Fitting a minibinder to a thioredoxin surface

A site that places exposed aromatic rings beside acidic side chains and open backbone poses a mixed chemical problem: a binder must cover the nonpolar surface while replacing the water it strips from the polar groups. The target here, a thioredoxin family protein from Succinivibrionaceae, presented such a site. All structures and binding effects described below were predicted by computation, and none was measured experimentally.

The target sequence was: MSLAINSAADFEREVLGATGQVFAFFTAKWCPYCRIQVPRIEELASKLNFTLDMVDVDAAAGVDDRYDVQTIPSLLVFKEGKLCAREMVAYMQPHELEQWVQAQL

The starting minibinder, of 77 residues, was: NPRLTIEDVERRIAAEPDERVRDALFSLLQALDPSFSIEDRMRIIINQLRKLEKHPPAARRRLRRLFEEAARQAAAQ

Computed backbone of the complex, before any changes:
């Protein structure tokens, strides 16, 4: 299941305010490797049944800076609103992406 | 500056010990990828130039030169 995060307020509510685990995928419309990785992470979210929130770094201005996200796409994992894990995923092969996600579950 | 190539950036990534600088260099690979539109490549560059202040001064100077060269190459296309 994926949810679009298009403001800092959406991020506060849906990522930081969520109970349980949230995978926040940092993306932008201009991001070429995001286009490659989005279908892969969405498939994994369905297959492995985790919560996936798509954070647009332009629309949710400042959230990327708050979490020191340098390069997109990046995956940040929150549990009970606290950052637990993070990784830059642009160049991961599908197997590597799945393996990394599994380790966080 | 000599023309910057994807191969040059790959060598820099392999030699770079600082994880944050390596992350920025991965964005530079995207900015040089000819399969992406010039507009997308320029937006990647602008985003990274905005983030340079997060690096120590020496790394910031290196990264600025590289991203500015990538911008010049994209503009020449």
């Amino acid at each position: 299941m994926s949810l679009a995060i298009n403001s800092a307020a959406d991020f506060e509510r849906e990522v930081l305010g969520a109970t349980g685990q949230v995978f926040a995928f940092f993306t932008a419309k201009w991001c070429p490797y995001c286009r490659i990785q989005v279908p892969r992470i969405e498939e994994l979210a369905s297959k492995l049944n985790f919560t996936l929130d798509m954070v647009d770094v332009d629309a949710a201005a400042g959230v990327d800076d708050r979490y020191d996200v340098q390069t997109i796409p990046s995956l940040l994992v929150f549990k009970e609103g606290k950052l637990c894990a993070r990784e830059m995923v642009a160049y991961m092969q599908p197997h590597e992406l799945e393996q990394w996600v599994q380790a966080q579950l | 500056n000599p023309r910057l190539t994807i191969e040059d950036v790959e060598r820099r990534i392999a030699a770079e010990p600082d994880e944050r600088v390596r992350d920025a260099l991965f964005s530079l690979l995207q900015a040089l990828d000819p399969s992406f539109s010039i507009e997308d490549r320029m937006r990647i560059i602008i985003n990274q130039l905005r983030k340079l202040e997060k690096h120590p001064p020496a790394a910031r100077r290196r990264l600025r030169r590289l991203f500015e060269e990538a911008a010049r190459q994209a503009a020449a296309q």

The binder met the target through its second and third helices and the loop between them. Each mutant was made from, and compared with, the best design at that point, called the reference. Mutations always refer to the binder, and target residues are identified as such.

The first mutant combined D23->S and Q30->K in helix 2 with D33->N in the loop. The backbone of D23 had hydrogen-bonded to target T71, Q30 had lain against target Y33 and bonded to the backbone of target I72, and D33 had grazed target Y33. The mutant was predicted to bind less avidly than the reference and was dropped. It could not be placed reliably on the target, so no contacts explained the loss.

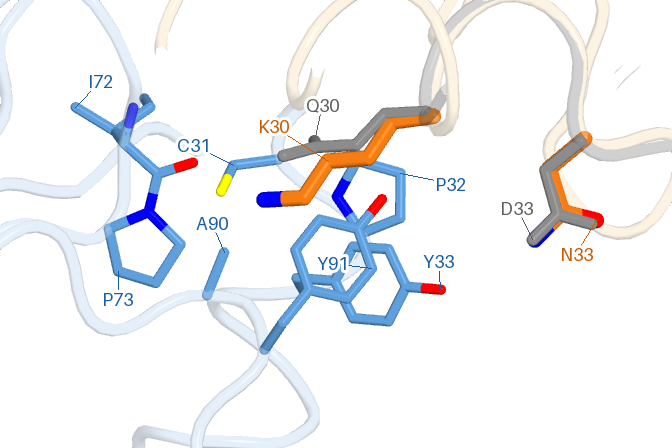
Q30->K and D33->N, overlaid on the reference pose near target Y33, I72 and Y91, with old side chains gray, new ones orange and target residues blue. Throughout, dashed lines are the polar contacts of just the one model drawn; a bond that most other predictions lack is treated as absent in the text.

Next came E19->R in helix 2 and N47->H in helix 3. E19 had lacked a steady partner, while N47 had rested on target W30. The pair was expected to improve binding and entered the reference. H47 kept the tryptophan contact and added a hydrogen bond to the backbone of target Q70, a dual role suited to a flat, polar ring. Binder H55 also bonded to target Q70. These gains presumably outweighed placing R19 near the like charge of target R86 and losing the salt bridges from binder R50 to target D64 and D65.

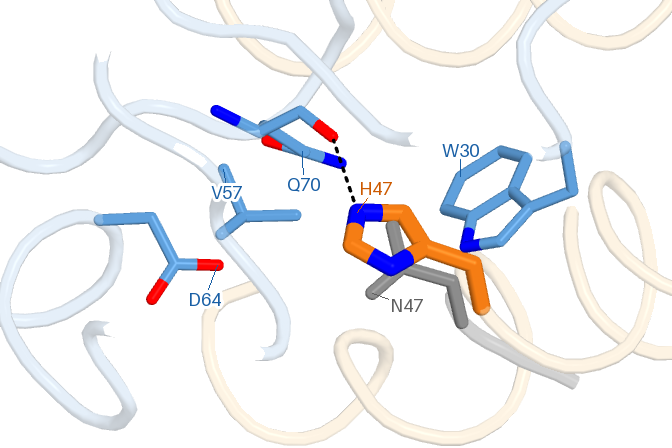
N47->H beside target W30, D64 and Q70.

R20->H and H55->T replaced an arginine that had formed a salt bridge with target D68 and a histidine that had bonded to target Q70. Computed binding came out about equivalent, and the reference stood. H20 hydrogen-bonded to target D68 and leaned on target Q70, which T55 scarcely reached. Either the original contacts mattered little or the new ones compensated.

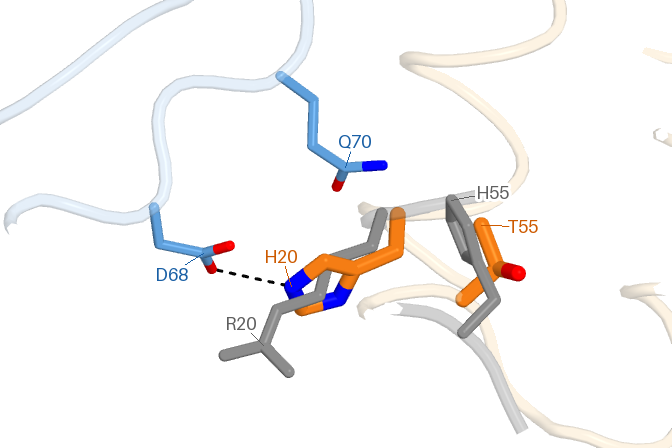
R20->H and H55->T with target D68 and Q70.

Another mutant carried R19->T, I44->F and H47->S. R19 had sat near target R86, I44 had packed against target W30 and P32, and H47 had linked target W30 and Q70. The predicted verdict was strongly detrimental, and no dependable pose emerged. Phenylalanine may have crowded the tryptophan while serine removed a ring from it, but these effects were not separated.

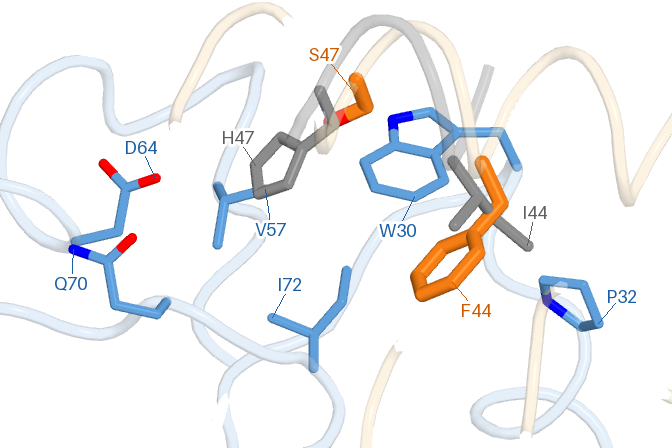
I44->F and H47->S near target W30, P32 and Q70.

F26->V and Q30->D altered helix 2, where F26 had covered target M88 and Y91, Q30 had touched target Y33, and both had made backbone hydrogen bonds to target Y91. Against the reference, modelled binding was weaker. The mutant's placement was uncertain, although shortening both side chains plausibly left this nonpolar surface less well covered.

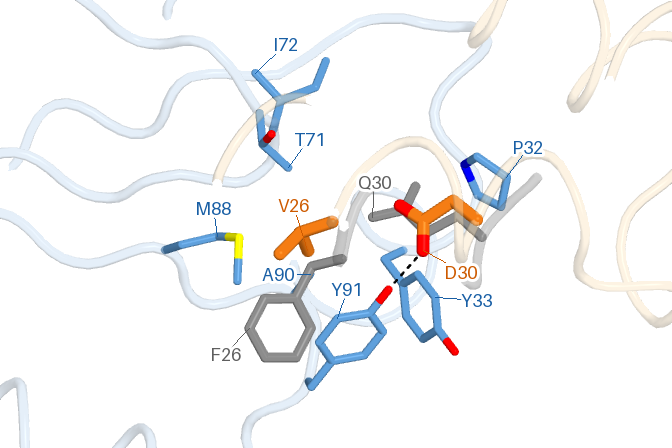
F26->V and Q30->D near target Y33, M88 and Y91.

R43->I and I44->V changed two helix 3 residues that had packed against target W30, with I44 also reaching target P32. The pair was judged likely to be detrimental to binding and was not kept. I43 still met the tryptophan, but V44 touched only the proline. Thinner packing may have been the cost, despite new contacts elsewhere, including a salt bridge from binder K54 to target D65.

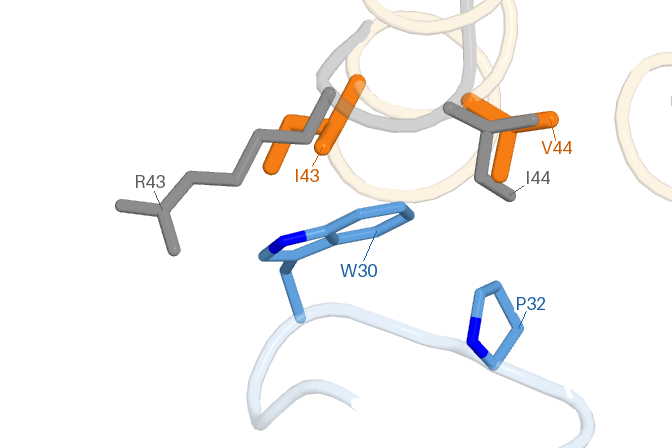
R43->I and I44->V beside target W30 and P32.

F26->Y was then paired with Q48->M. F26 had lain on target M88 and Y91, and Q48, in helix 3, had hydrogen-bonded to target Q70 and T71. This mutant was predicted to bind more avidly and became the reference. Y26 preserved the aromatic packing, though not the backbone bond to target Y91. M48 packed against target Q70, and the backbone of binder R20 gained a bond to that residue. Methionine is cheaper to remove from water than glutamine, which may have helped, but neither mutation was tested alone.

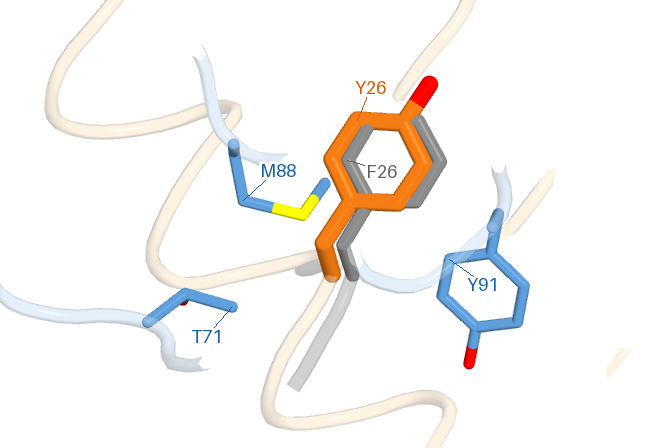
F26->Y with target T71, M88 and Y91.

D23->Q and D40->W replaced two aspartates, the first backbone-bonded to target T71 and the second, in helix 3, salt-bridged to target R35. They were expected to weaken binding greatly. Q23 did bond to the target backbone at D68, Q70 and T71, and W40 lay against target P32 and R35. However, the salt bridge disappeared, and binder K51 and K54 lost their bonds to the target backbone. The added contacts apparently could not repay those losses.

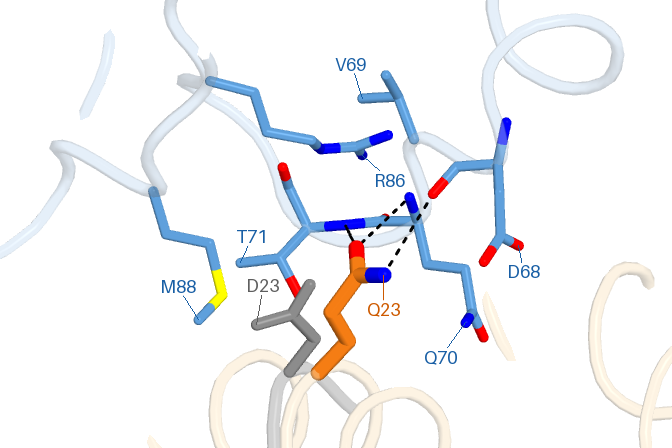
D23->Q among target D68, Q70, T71 and M88.

Two loop mutations followed, F36->M and H55->Y. F36 had rested on target P32 and Y33, and H55 had hydrogen-bonded to target Q70. In the computed comparison the mutant fared worse than the reference. M36 touched the same partners and Y55 packed against target Q70, while binder R19 lost a salt bridge to target D68. A flexible chain may have matched the proline and tyrosine rings less well than phenylalanine did, though the contacts did not settle this.

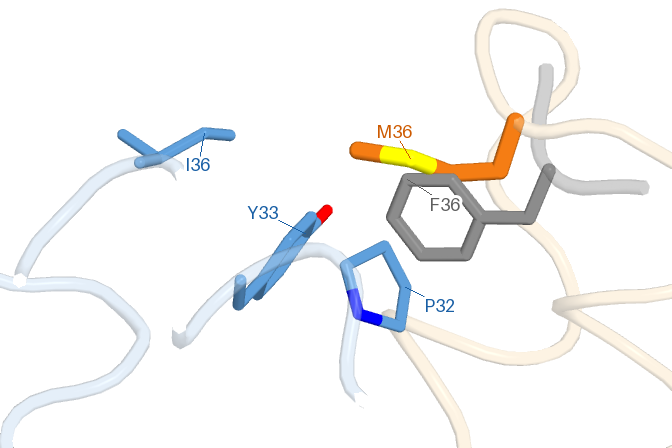
F36->M beside target P32, Y33 and I36.

D23->S, D40->Y and R43->M altered residues that had contacted target T71, R35 and W30, respectively. The prediction was a large loss of binding, with no trustworthy arrangement of the complex. Once again an aromatic residue had displaced the acid facing target R35, suggesting that this charge pair mattered, although position 23 had changed on both occasions too.

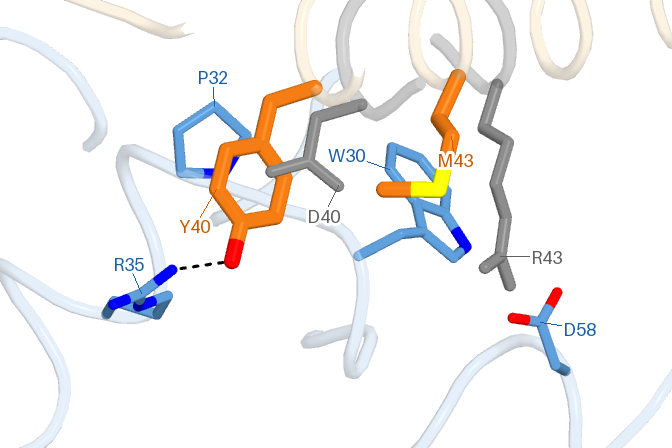
D40->Y and R43->M near target W30, P32 and R35.

The next mutant joined I44->T, K54->R and H55->Y. I44 had packed against target W30 and P32, K54 had bonded to the backbone of target D65, and H55 had bonded to target Q70. Against the reference, modelled binding was far stronger, and all three mutations were carried forward. R54 kept the backbone bond, took over salt bridging to target D68 from binder R19 and R20, and joined Y55 against target Q70. T44 only brushed its old partners, but binder D23 settled onto target T71 and M88, and binder Q30 bonded to the backbone of target Y33. The gain may therefore have reflected a reseating of the whole interface.

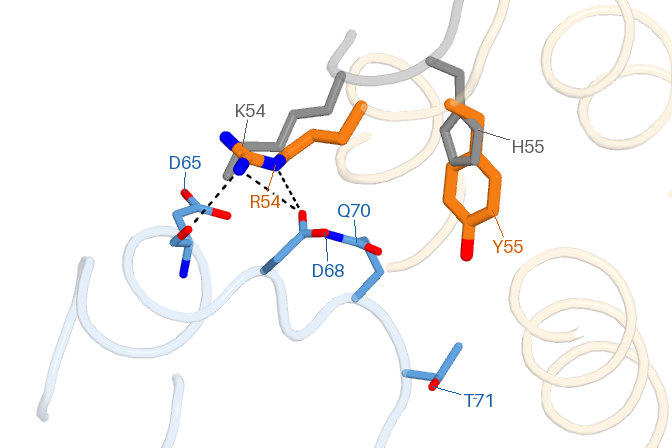
K54->R and H55->Y with target D65, D68 and Q70.

S27->A, F36->Y and R54->K came next. S27 had skimmed target T71 and M88, F36 had covered target P32, Y33 and I36, and R54 had engaged target D65, D68 and Q70. The set was predicted to be roughly neutral and was not adopted. A27 had no steady contact, Y36 retained target P32 and Y33, and K54 retained only target Q70. The arginine's polar contacts thus seemed dispensable, unless the other mutations compensated.

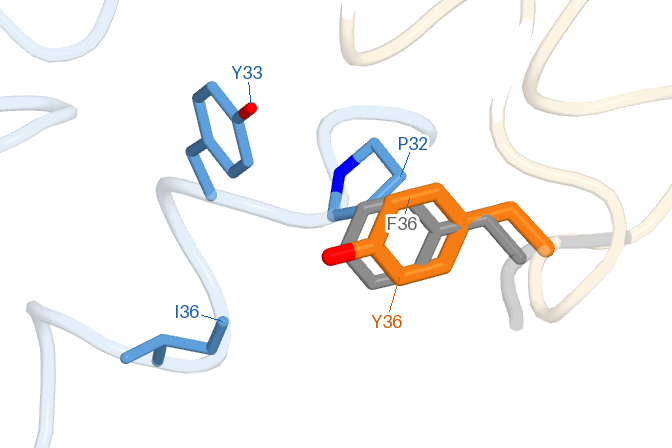
F36->Y beside target P32, Y33 and I36.

Along helix 3, R43->Q, T44->R and M48->Q replaced residues that had, in turn, packed against target W30, grazed target W30 and P32, and rested on target T71. The mutant was predicted to bind less avidly than the reference. Q43 and R44 both touched the tryptophan, and R44 and Q48 bonded to the target backbone at I72 and Q70, respectively. Meanwhile, binder D23 left target M88, and binder Q30 and D33 lost bonds to target Y33. New bonds on one helix may have come at the expense of the other helix and the loop.

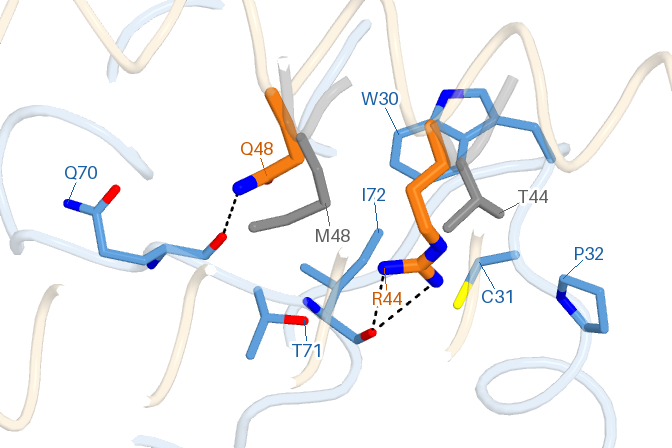
T44->R and M48->Q near target W30, Q70 and I72.

F36->Y was also combined with K51->R. F36 had covered target P32, Y33 and I36, while K51, in helix 3, had bridged target D64 and D65 and lain along target Q70. The pair was expected to weaken binding severely, and no reliable pose was found. Because Y36 had been tolerated in other company, suspicion fell on R51. Arginine preserves the charge, but its broad guanidinium group may not have fitted where lysine's compact amine did.

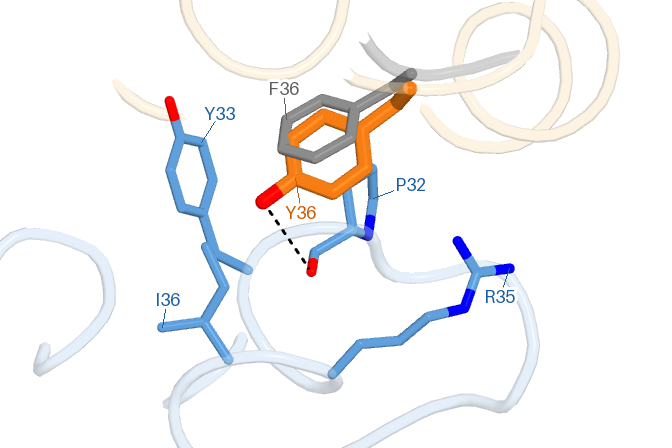
F36->Y with target P32, Y33, R35 and I36.

In helix 2, A24->G, S27->R and L29->I were made together. A24 and S27 had lightly touched target T71, S27 had also grazed target M88, and L29 had packed against target Y91. Computed binding came out far worse. G24 and I29 kept their predecessors' contacts and R27 bonded to the backbone of target Q70, but binder D23 lost its packing and binder Q30 its bond to the backbone of target Y33. The bulky arginine may have shifted the helix, and glycine may have destabilized it.

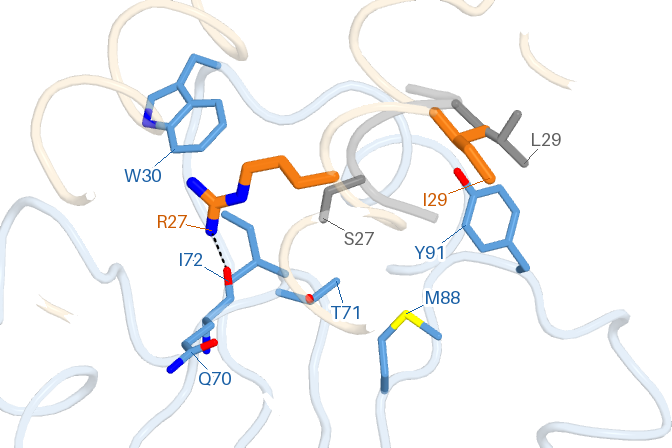
S27->R and L29->I among target Q70, T71, M88 and Y91.

R19->E and R54->K restored two starting residues. R19 had lain near target R86, and R54 had contacted target D65, D68 and Q70. The predicted effect was inconsequential, and the reference was retained. E19 exchanged one like-charged neighbour for another, target E87, while K54 simply packed against target Q70. By inference, neither arginine had been the main source of the earlier gains.

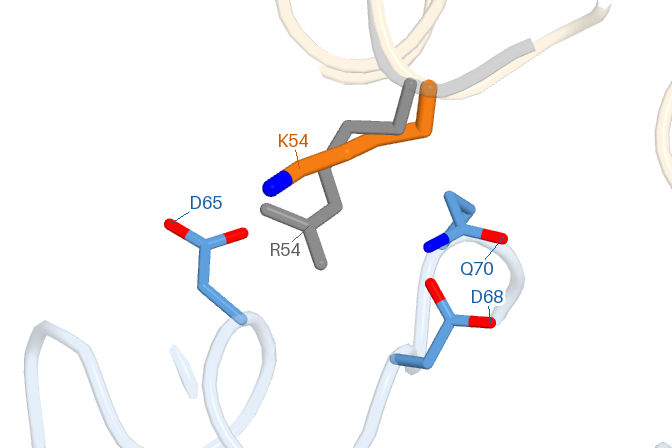
R54->K with target D65, D68 and Q70.

R20->I, R43->I and K51->E replaced three basic residues. R20 had bonded to target Q70, R43 had lain on target W30, and K51 had paired with target D64 and D65. The set was judged likely to be highly detrimental to binding, and its position on the target remained unresolved. Repulsion between E51 and the two aspartates was a plausible cause, though the isoleucines may have contributed.

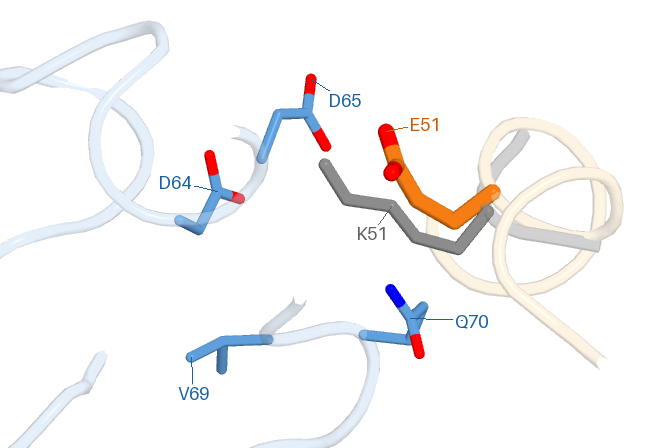
K51->E, overlaid on the reference pose near target D64, D65 and Q70.

The best design overall thus carried E19->R, F26->Y, I44->T, N47->H, Q48->M, K54->R and H55->Y. It was predicted to bind far better than the starting design, with a confidently modelled interface.

Its sequence was: NPRLTIEDVERRIAAEPDRRVRDALYSLLQALDPSFSIEDRMRTIIHMLRKLERYPPAARRRLRRLFEEAARQAAAQ

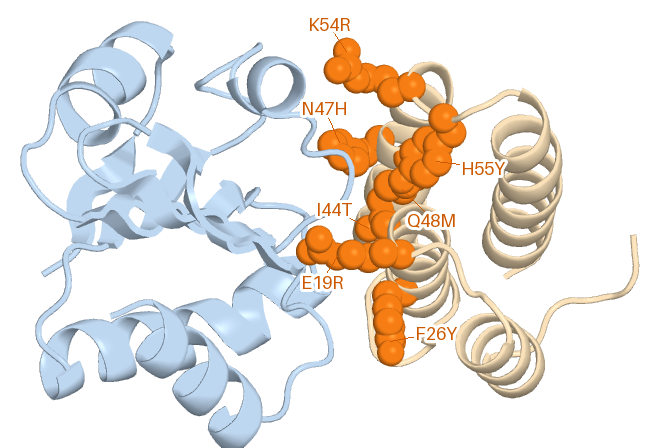
The whole final complex, with the target pale blue, the binder pale orange and side chains that differ from the start as orange spheres.

Because mutations always came in groups, the preferences of single positions remained inferences. The predictions favored two matched charges on the binder: lysine at 51 facing target D64 and D65, and aspartate at 40 facing target R35. They favored rings over the nonpolar patches, with tyrosine at 26 on target M88 and Y91, phenylalanine at 36 on target P32 and Y33, and histidine at 47 joining binder R43 on target W30 while reaching the target backbone. Binder D23 and Q30 appeared to seat helix 2, and the preferred combination placed a small threonine at 44, methionine at 48 against target T71, and tyrosine at 55 against target Q70. Binder positions 19, 20 and 54 tolerated some variation.

The predictions disfavored mutants that put arginine or an acid at 51, replaced the acid at 40 with an aromatic residue, removed the rings at 26, 36 or 47, or introduced bulk at 27 or 44. Extra hydrogen bonds brought no predicted benefit when they came with poorer seating elsewhere on the site.